Researcher: The target is a DUF2383 domain-containing protein from Bacillota.

Target sequence: MYIMQKETVVITLNEFLEGNYMAVHAYERYIEQVEDPKIKKGLQTIQQDHKQHALKIAEQIQNLGGVAVDGVGLAGTISEWFQKIKGDQKTEEVLQAALKGEEKGIESTEKLVRGDLDERSLELVRWVLNEDRRHIKQLKQLKQLLH

Starting minibinder: MEAVEEIRKRLDEIFGTEEELYKRAEKLKDRYSDEGIDLMIKRGLRKYRDMDDEELLELVENPPFFSFGGSLILQYLPVSKENE

Here is the predicted structure of the unmutated complex.
Amino acid sequence: MYIMQKETVVITLNEFLEGNYMAVHAYERYIEQVEDPKIKKGLQTIQQDHKQHALKIAEQIQNLGGVAVDGVGLAGTISEWFQKIKGDQKTEEVLQAALKGEEKGIESTEKLVRGDLDERSLELVRWVLNEDRRHIKQLKQLKQLLH
Amino acid sequence: MEAVEEIRKRLDEIFGTEEELYKRAEKLKDRYSDEGIDLMIKRGLRKYRDMDDEELLELVENPPFFSFGGSLILQYLPVSKENE
């Protein structure tokens, strides 16, 4: 049981890690489309949080004896393909897209909290979850600047 | 409608058949049990194939901060779809 549970935790954390890499790629596109310096800076700050989360998740995977995915290849390709379909967006649409992305990430992360994770991994997932909730507040504040 | 059909077509091209995924996953046997590989492949295939059209469209419009599942297998395989 513990051996199979540990492998399952590694697989689950690697899926979580890929989700954070997808966030980094999405914010790269959002940042490109926004000219307002304050809004751009806010988006950059959130992107850096997702990069830091990815580093922490990768470290935990390694501590469990797994091999962390490195965020290259197919996950990035899928994200870029989806963004080509959407085309360029206005700043308000960018902020709304980021908000929905964070909400979806929170929903997925809440499912992980209910799963069979070891204590240390669960603590990490909860920390990321709280950070994603803070991103929601930050994005709503940025939307206020458009009014 | 056409957008959803195109999304499913692209995902089918990326993932391939279940048999092809197991073949591609052979290099992971040094790191993962057969059960772990099975979990990765089945989780990935079921996730996107079990989504209805509305769920899939929402995924495209709001690229979420979670994996499509099975992408661990695909990360170790050549990427070939983006250059056409």

Modeller: All structures and binding effects here are computed predictions, not measurements.

Researcher: What happens with binder edits R to Q at position 43 and E to P at position 58?

Modeller: The design is predicted to bind worse. Binder R43 and E58 originally form salt bridges with target E15 and K104. Removing those charges or putting proline in helix 4 could hurt, but the new pose is too uncertain to tell. The starting design remains our template.

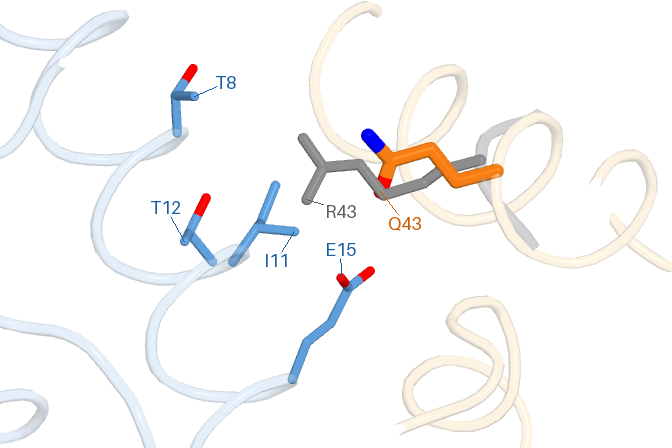
R to Q at position 43 (old side chain gray, new orange), with target T8, I11, T12 and E15 in blue. These views use one predicted model apiece and draw its polar contacts as dashes; only those that persist from model to model count as bonds in the text.

Researcher: And R to K at position 43, F to L at 68 and Q to Y at 75?

Modeller: This step is predicted to be neutral, so the template stays. Binder K43 keeps the bridge to target E15 but loses the T12 hydrogen bond. The smaller L68 retains target I78 but not F82, and Y75 trades target V69 and D70 for L74.

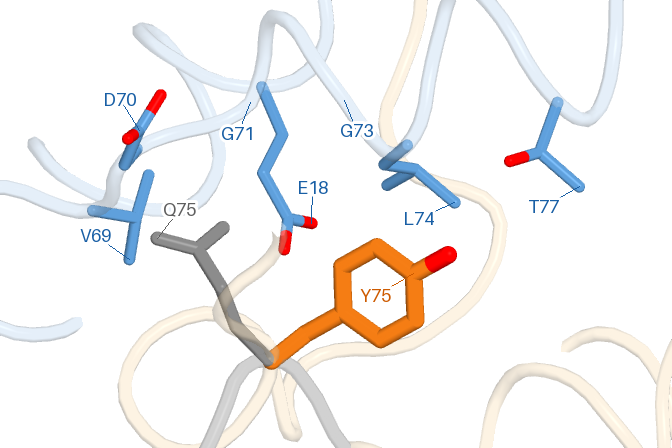
Q to Y at position 75, with target V69, D70 and L74.

Researcher: What about E to D at position 61 with Q to Y at 75?

Modeller: Computed binding is about unchanged, and neither edit is kept. Binder position 61 exchanges a backbone hydrogen bond to target K86 for a salt bridge. Y75 lies against target V69, D70 and G71 without glutamine's hydrogen bond, so gains and losses may cancel.

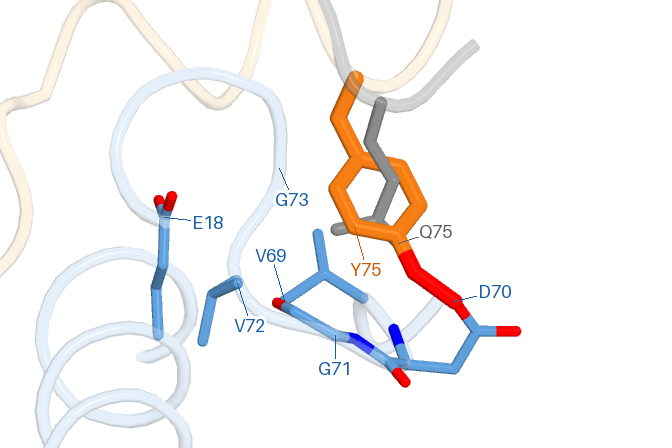
Q to Y at position 75, with target V69, D70 and G71.

Researcher: Y to F at position 32, E to K at 58 and E to R at 82?

Modeller: Computed binding goes down, so the template stands. Binder F32 still meets target E7, and position 82 has no lasting contact either way. K58 loses the bridge to target K104, now a like charge, which is a plausible but unisolated cause.

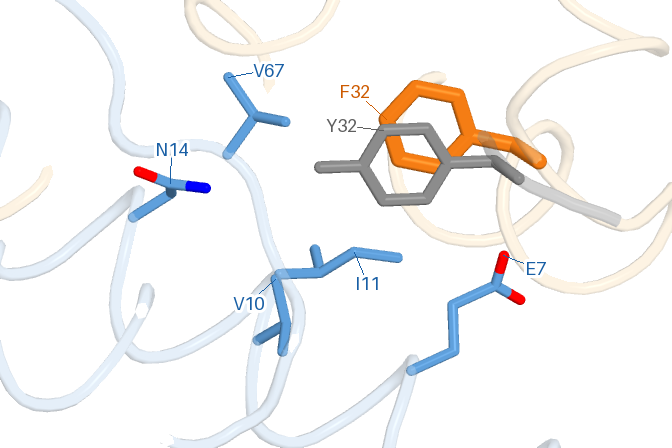
Y to F at position 32, with target E7, V10 and I11.

Researcher: P to E at position 64 with Q to Y at 75?

Modeller: This is a better predicted binder and becomes the template. In binder helix 5, P64 only grazes the target, whereas E64 rests on target A26 and hydrogen-bonds to Y30. In helix 6, Y75 contacts target V69 and G71 and hydrogen-bonds to D70's backbone and side chain. These polar contacts may help, though the pose also moves and neither edit can take sole credit.

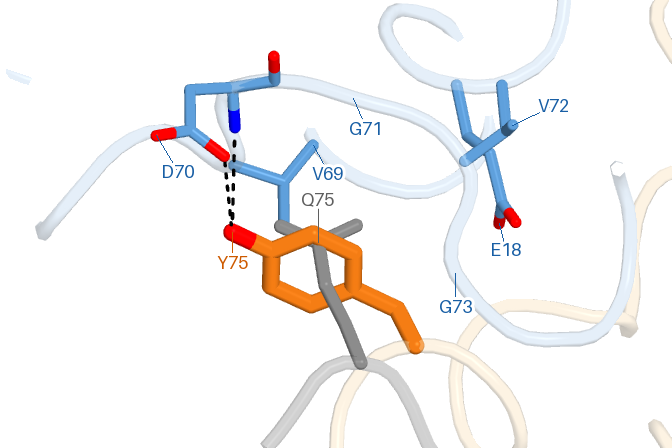
Q to Y at position 75, with target V69, D70 and G71.

Researcher: How does M to I at position 40 fare?

Modeller: It is predicted to weaken binding and is dropped. Both side chains touch target I11, but contacts elsewhere disappear, including binder R43 with target L112. Branched isoleucine may fit helix 3 less comfortably than flexible methionine.

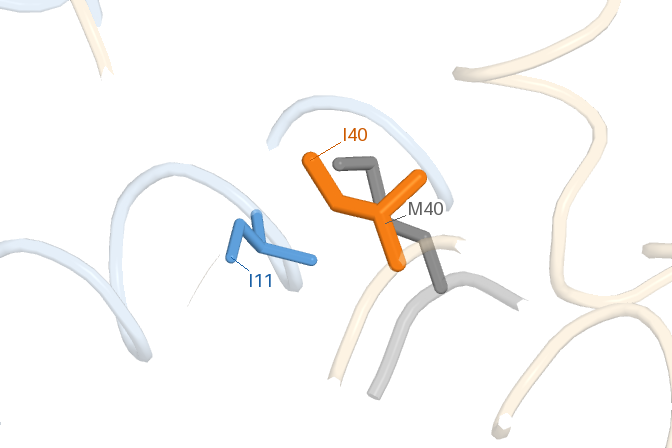
M to I at position 40, with target I11.

Researcher: And K to P at position 47?

Modeller: That is predicted to be strongly deleterious, and the template stays. Binder K47 has no lasting target contact, and the variant cannot be placed reliably. Proline lacks the backbone hydrogen a helix needs, so it probably disrupts helix 3, which carries M40 and R43.

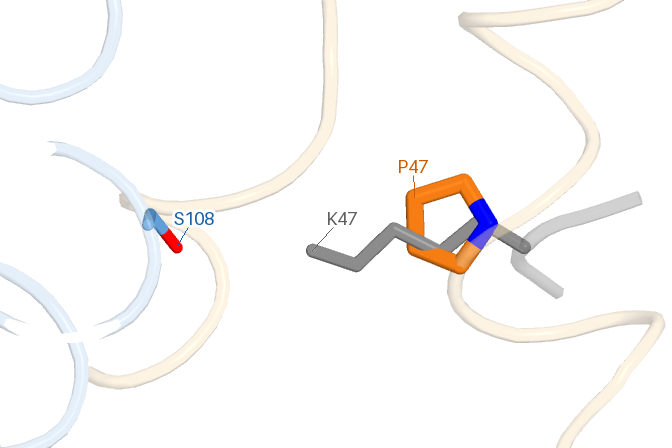
K to P at position 47, with target S108.

Researcher: E to R at position 64 with F to S at 66?

Modeller: The pair is predicted to bind far worse and is discarded. Binder R64 leaves target A26 and Y30 for salt bridges with E102 and D132, while position 66 has no persistent contact before or after. The pose changes and binder Y32 loses target I11, so the new bridges may come at the expense of overall fit.

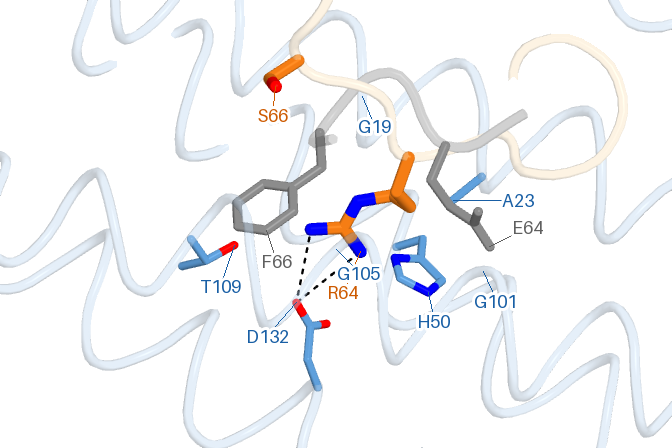
E to R at position 64 and F to S at 66, with the old binder overlaid on the new pose and target A23, G105 and D132.

Researcher: What of E to S at position 64 with L to F at 74?

Modeller: This is a poorer predicted binder, so the template holds. Binder S64 only brushes target M22 and A26, perhaps being too short to reach Y30. Binder F74 keeps leucine's contact with target L74, but the pose moves, and either edit could be responsible.

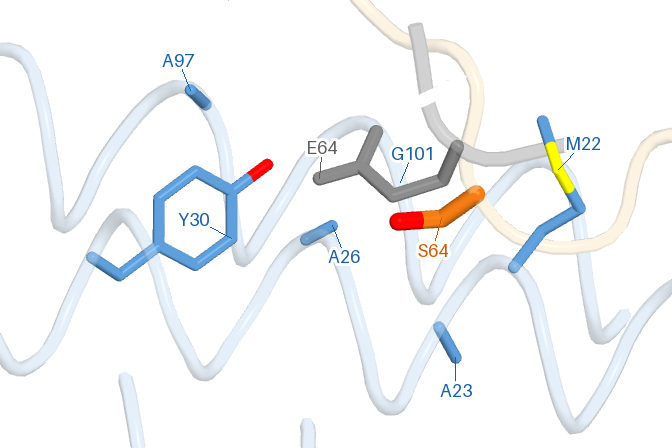
E to S at position 64, with target M22, A26 and Y30.

Researcher: D to S at position 50?

Modeller: It is predicted to be neutral and is not kept. Neither residue at this helix 3 position engages the target steadily, which may explain the tolerance.

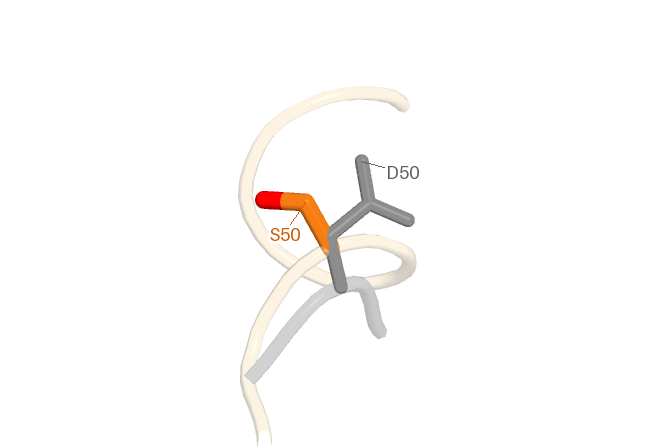
D to S at position 50, with no target residue near enough to draw.

Researcher: And R to K at position 10?

Modeller: Computed binding goes down, so arginine stays. Binder K10, in helix 1, still lies against target W81, but the pose shifts and binder R43 loses target T12 and L112. Arginine's flat guanidinium group may suit tryptophan in a way that charge alone cannot.

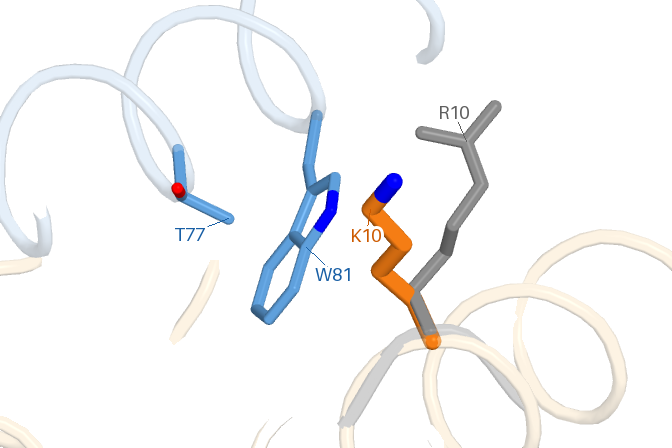
R to K at position 10, with the old binder overlaid on the new pose and target T77 and W81.

Researcher: N to Y at position 62 with Y to Q at 75?

Modeller: Together they are predicted to weaken binding and are dropped. Binder Y62 packs against target A97 and K100, which asparagine only skims. Q75 keeps target V69 but loses G71 and the hydrogen bonds to D70, possibly outweighing that gain.

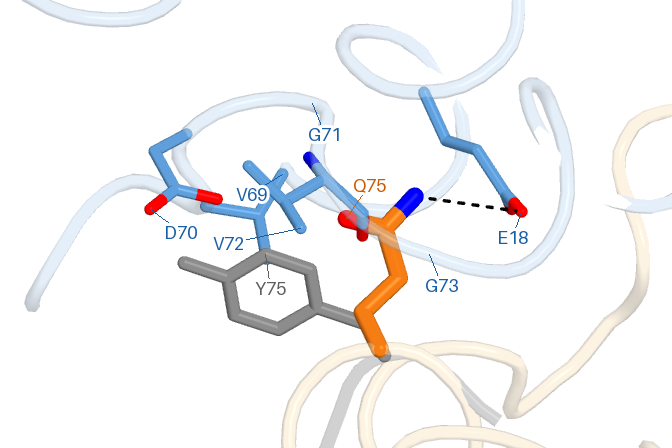
Y to Q at position 75, with target V69, D70 and G71.

Researcher: What does V to G at position 60 do?

Modeller: It is predicted to be beneficial and enters the template. Binder V60, in helix 4, sits against target F82 and I85, whereas glycine hardly reaches I85. Binder E64 also loses its hydrogen bond to target Y30. These losses do not explain the improvement.

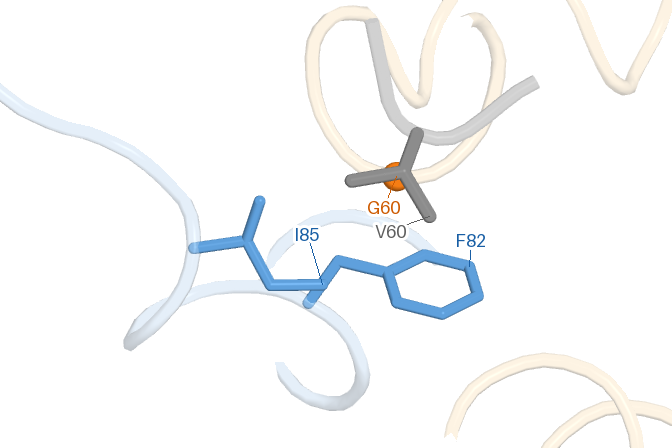
V to G at position 60, with target F82 and I85.

Researcher: R to E at position 10 with P to A at 78?

Modeller: Computed binding goes down sharply, and the template stays. Binder R10 hydrogen-bonds to the backbone of target W81 and touches F82, while E10 only grazes W81 and K84 in an altered pose. Binder position 78 loses just a glancing contact with target T77, so the charge reversal seems the likelier cause.

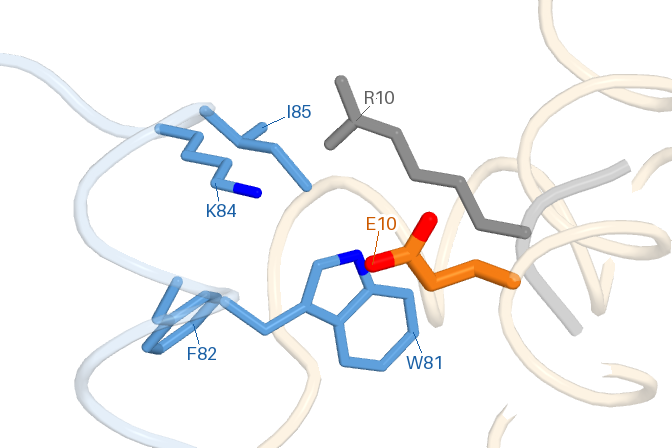
R to E at position 10, with target W81, F82 and K84.

Researcher: L to M at position 21, Y to A at 48 and S to F at 67?

Modeller: This step is predicted to strengthen binding, and all three edits join the template. Binder F67, in helix 5, keeps serine's contacts with target E18 and M22 and extends to L74 and I78. Covering that hydrophobic patch may explain the gain. Binder positions 21 and 48 make no lasting contact either way, but could contribute indirectly.

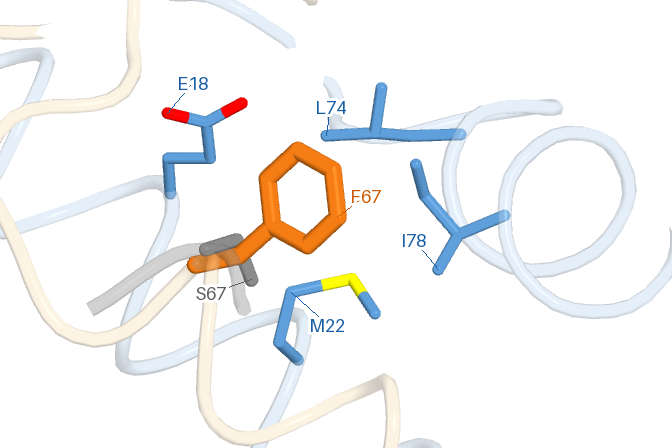
S to F at position 67, with target E18, M22, L74 and I78.

Researcher: And L to Y at position 72?

Modeller: This is a much poorer predicted binder, so leucine stays. Binder L72, in helix 6, nestles against target I11, N14 and E15, and its backbone hydrogen-bonds to E18. Tyrosine holds none of these contacts and the pose shifts, suggesting the ring is too bulky.

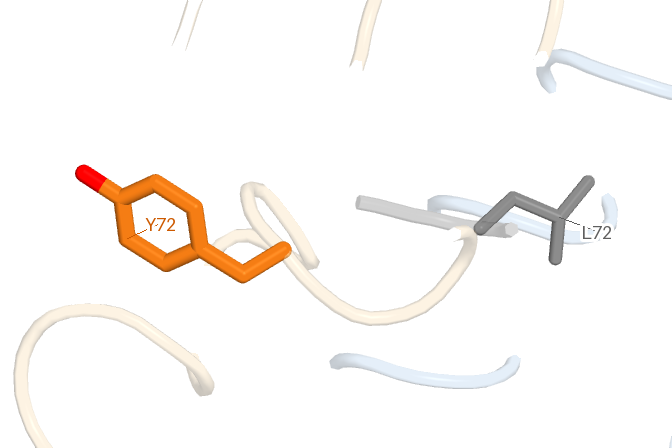
L to Y at position 72, with the old binder overlaid on the new pose and no target residue near enough to draw.

Researcher: Which design is best overall?

Modeller: The current template, carrying M21, A48, G60, E64, F67 and Y75, is predicted to bind far better than the start, with a confidently modelled interface.

Its sequence: MEAVEEIRKRLDEIFGTEEEMYKRAEKLKDRYSDEGIDLMIKRGLRKARDMDDEELLELGENPEFFFFGGSLILYYLPVSKENE

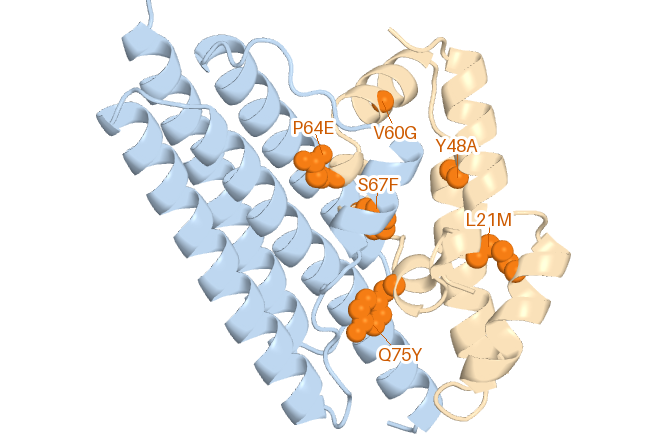
The final complex, with the target pale blue, the binder pale orange and changed side chains as orange spheres.

Researcher: What does this target want from a binder?

Modeller: The predictions favor close-fitting hydrophobic side chains around target I11, particularly binder M40 and L72, and arginine at binder position 10 beside target W81. Single edits support these choices, along with glycine over valine at position 60.

Combined edits suggest aromatic residues at binder position 67, across target M22, L74 and I78, and at 75, where tyrosine hydrogen-bonds to target D70. They also suggest complementary charges: binder R43 with target E15, binder E58 with target K100 and K104, and binder E64 with target R29 in the final model. Binder F65 and F68 add packing around target G101 and K104.

The predictions disfavor proline at helical position 47 and possibly 58, tyrosine at 72, and probably charge reversal at 10, 58 or 64. Even conservative edits at 10 and 40 lower computed binding, so matching the shape of a side chain appears to matter as well as matching its chemical class.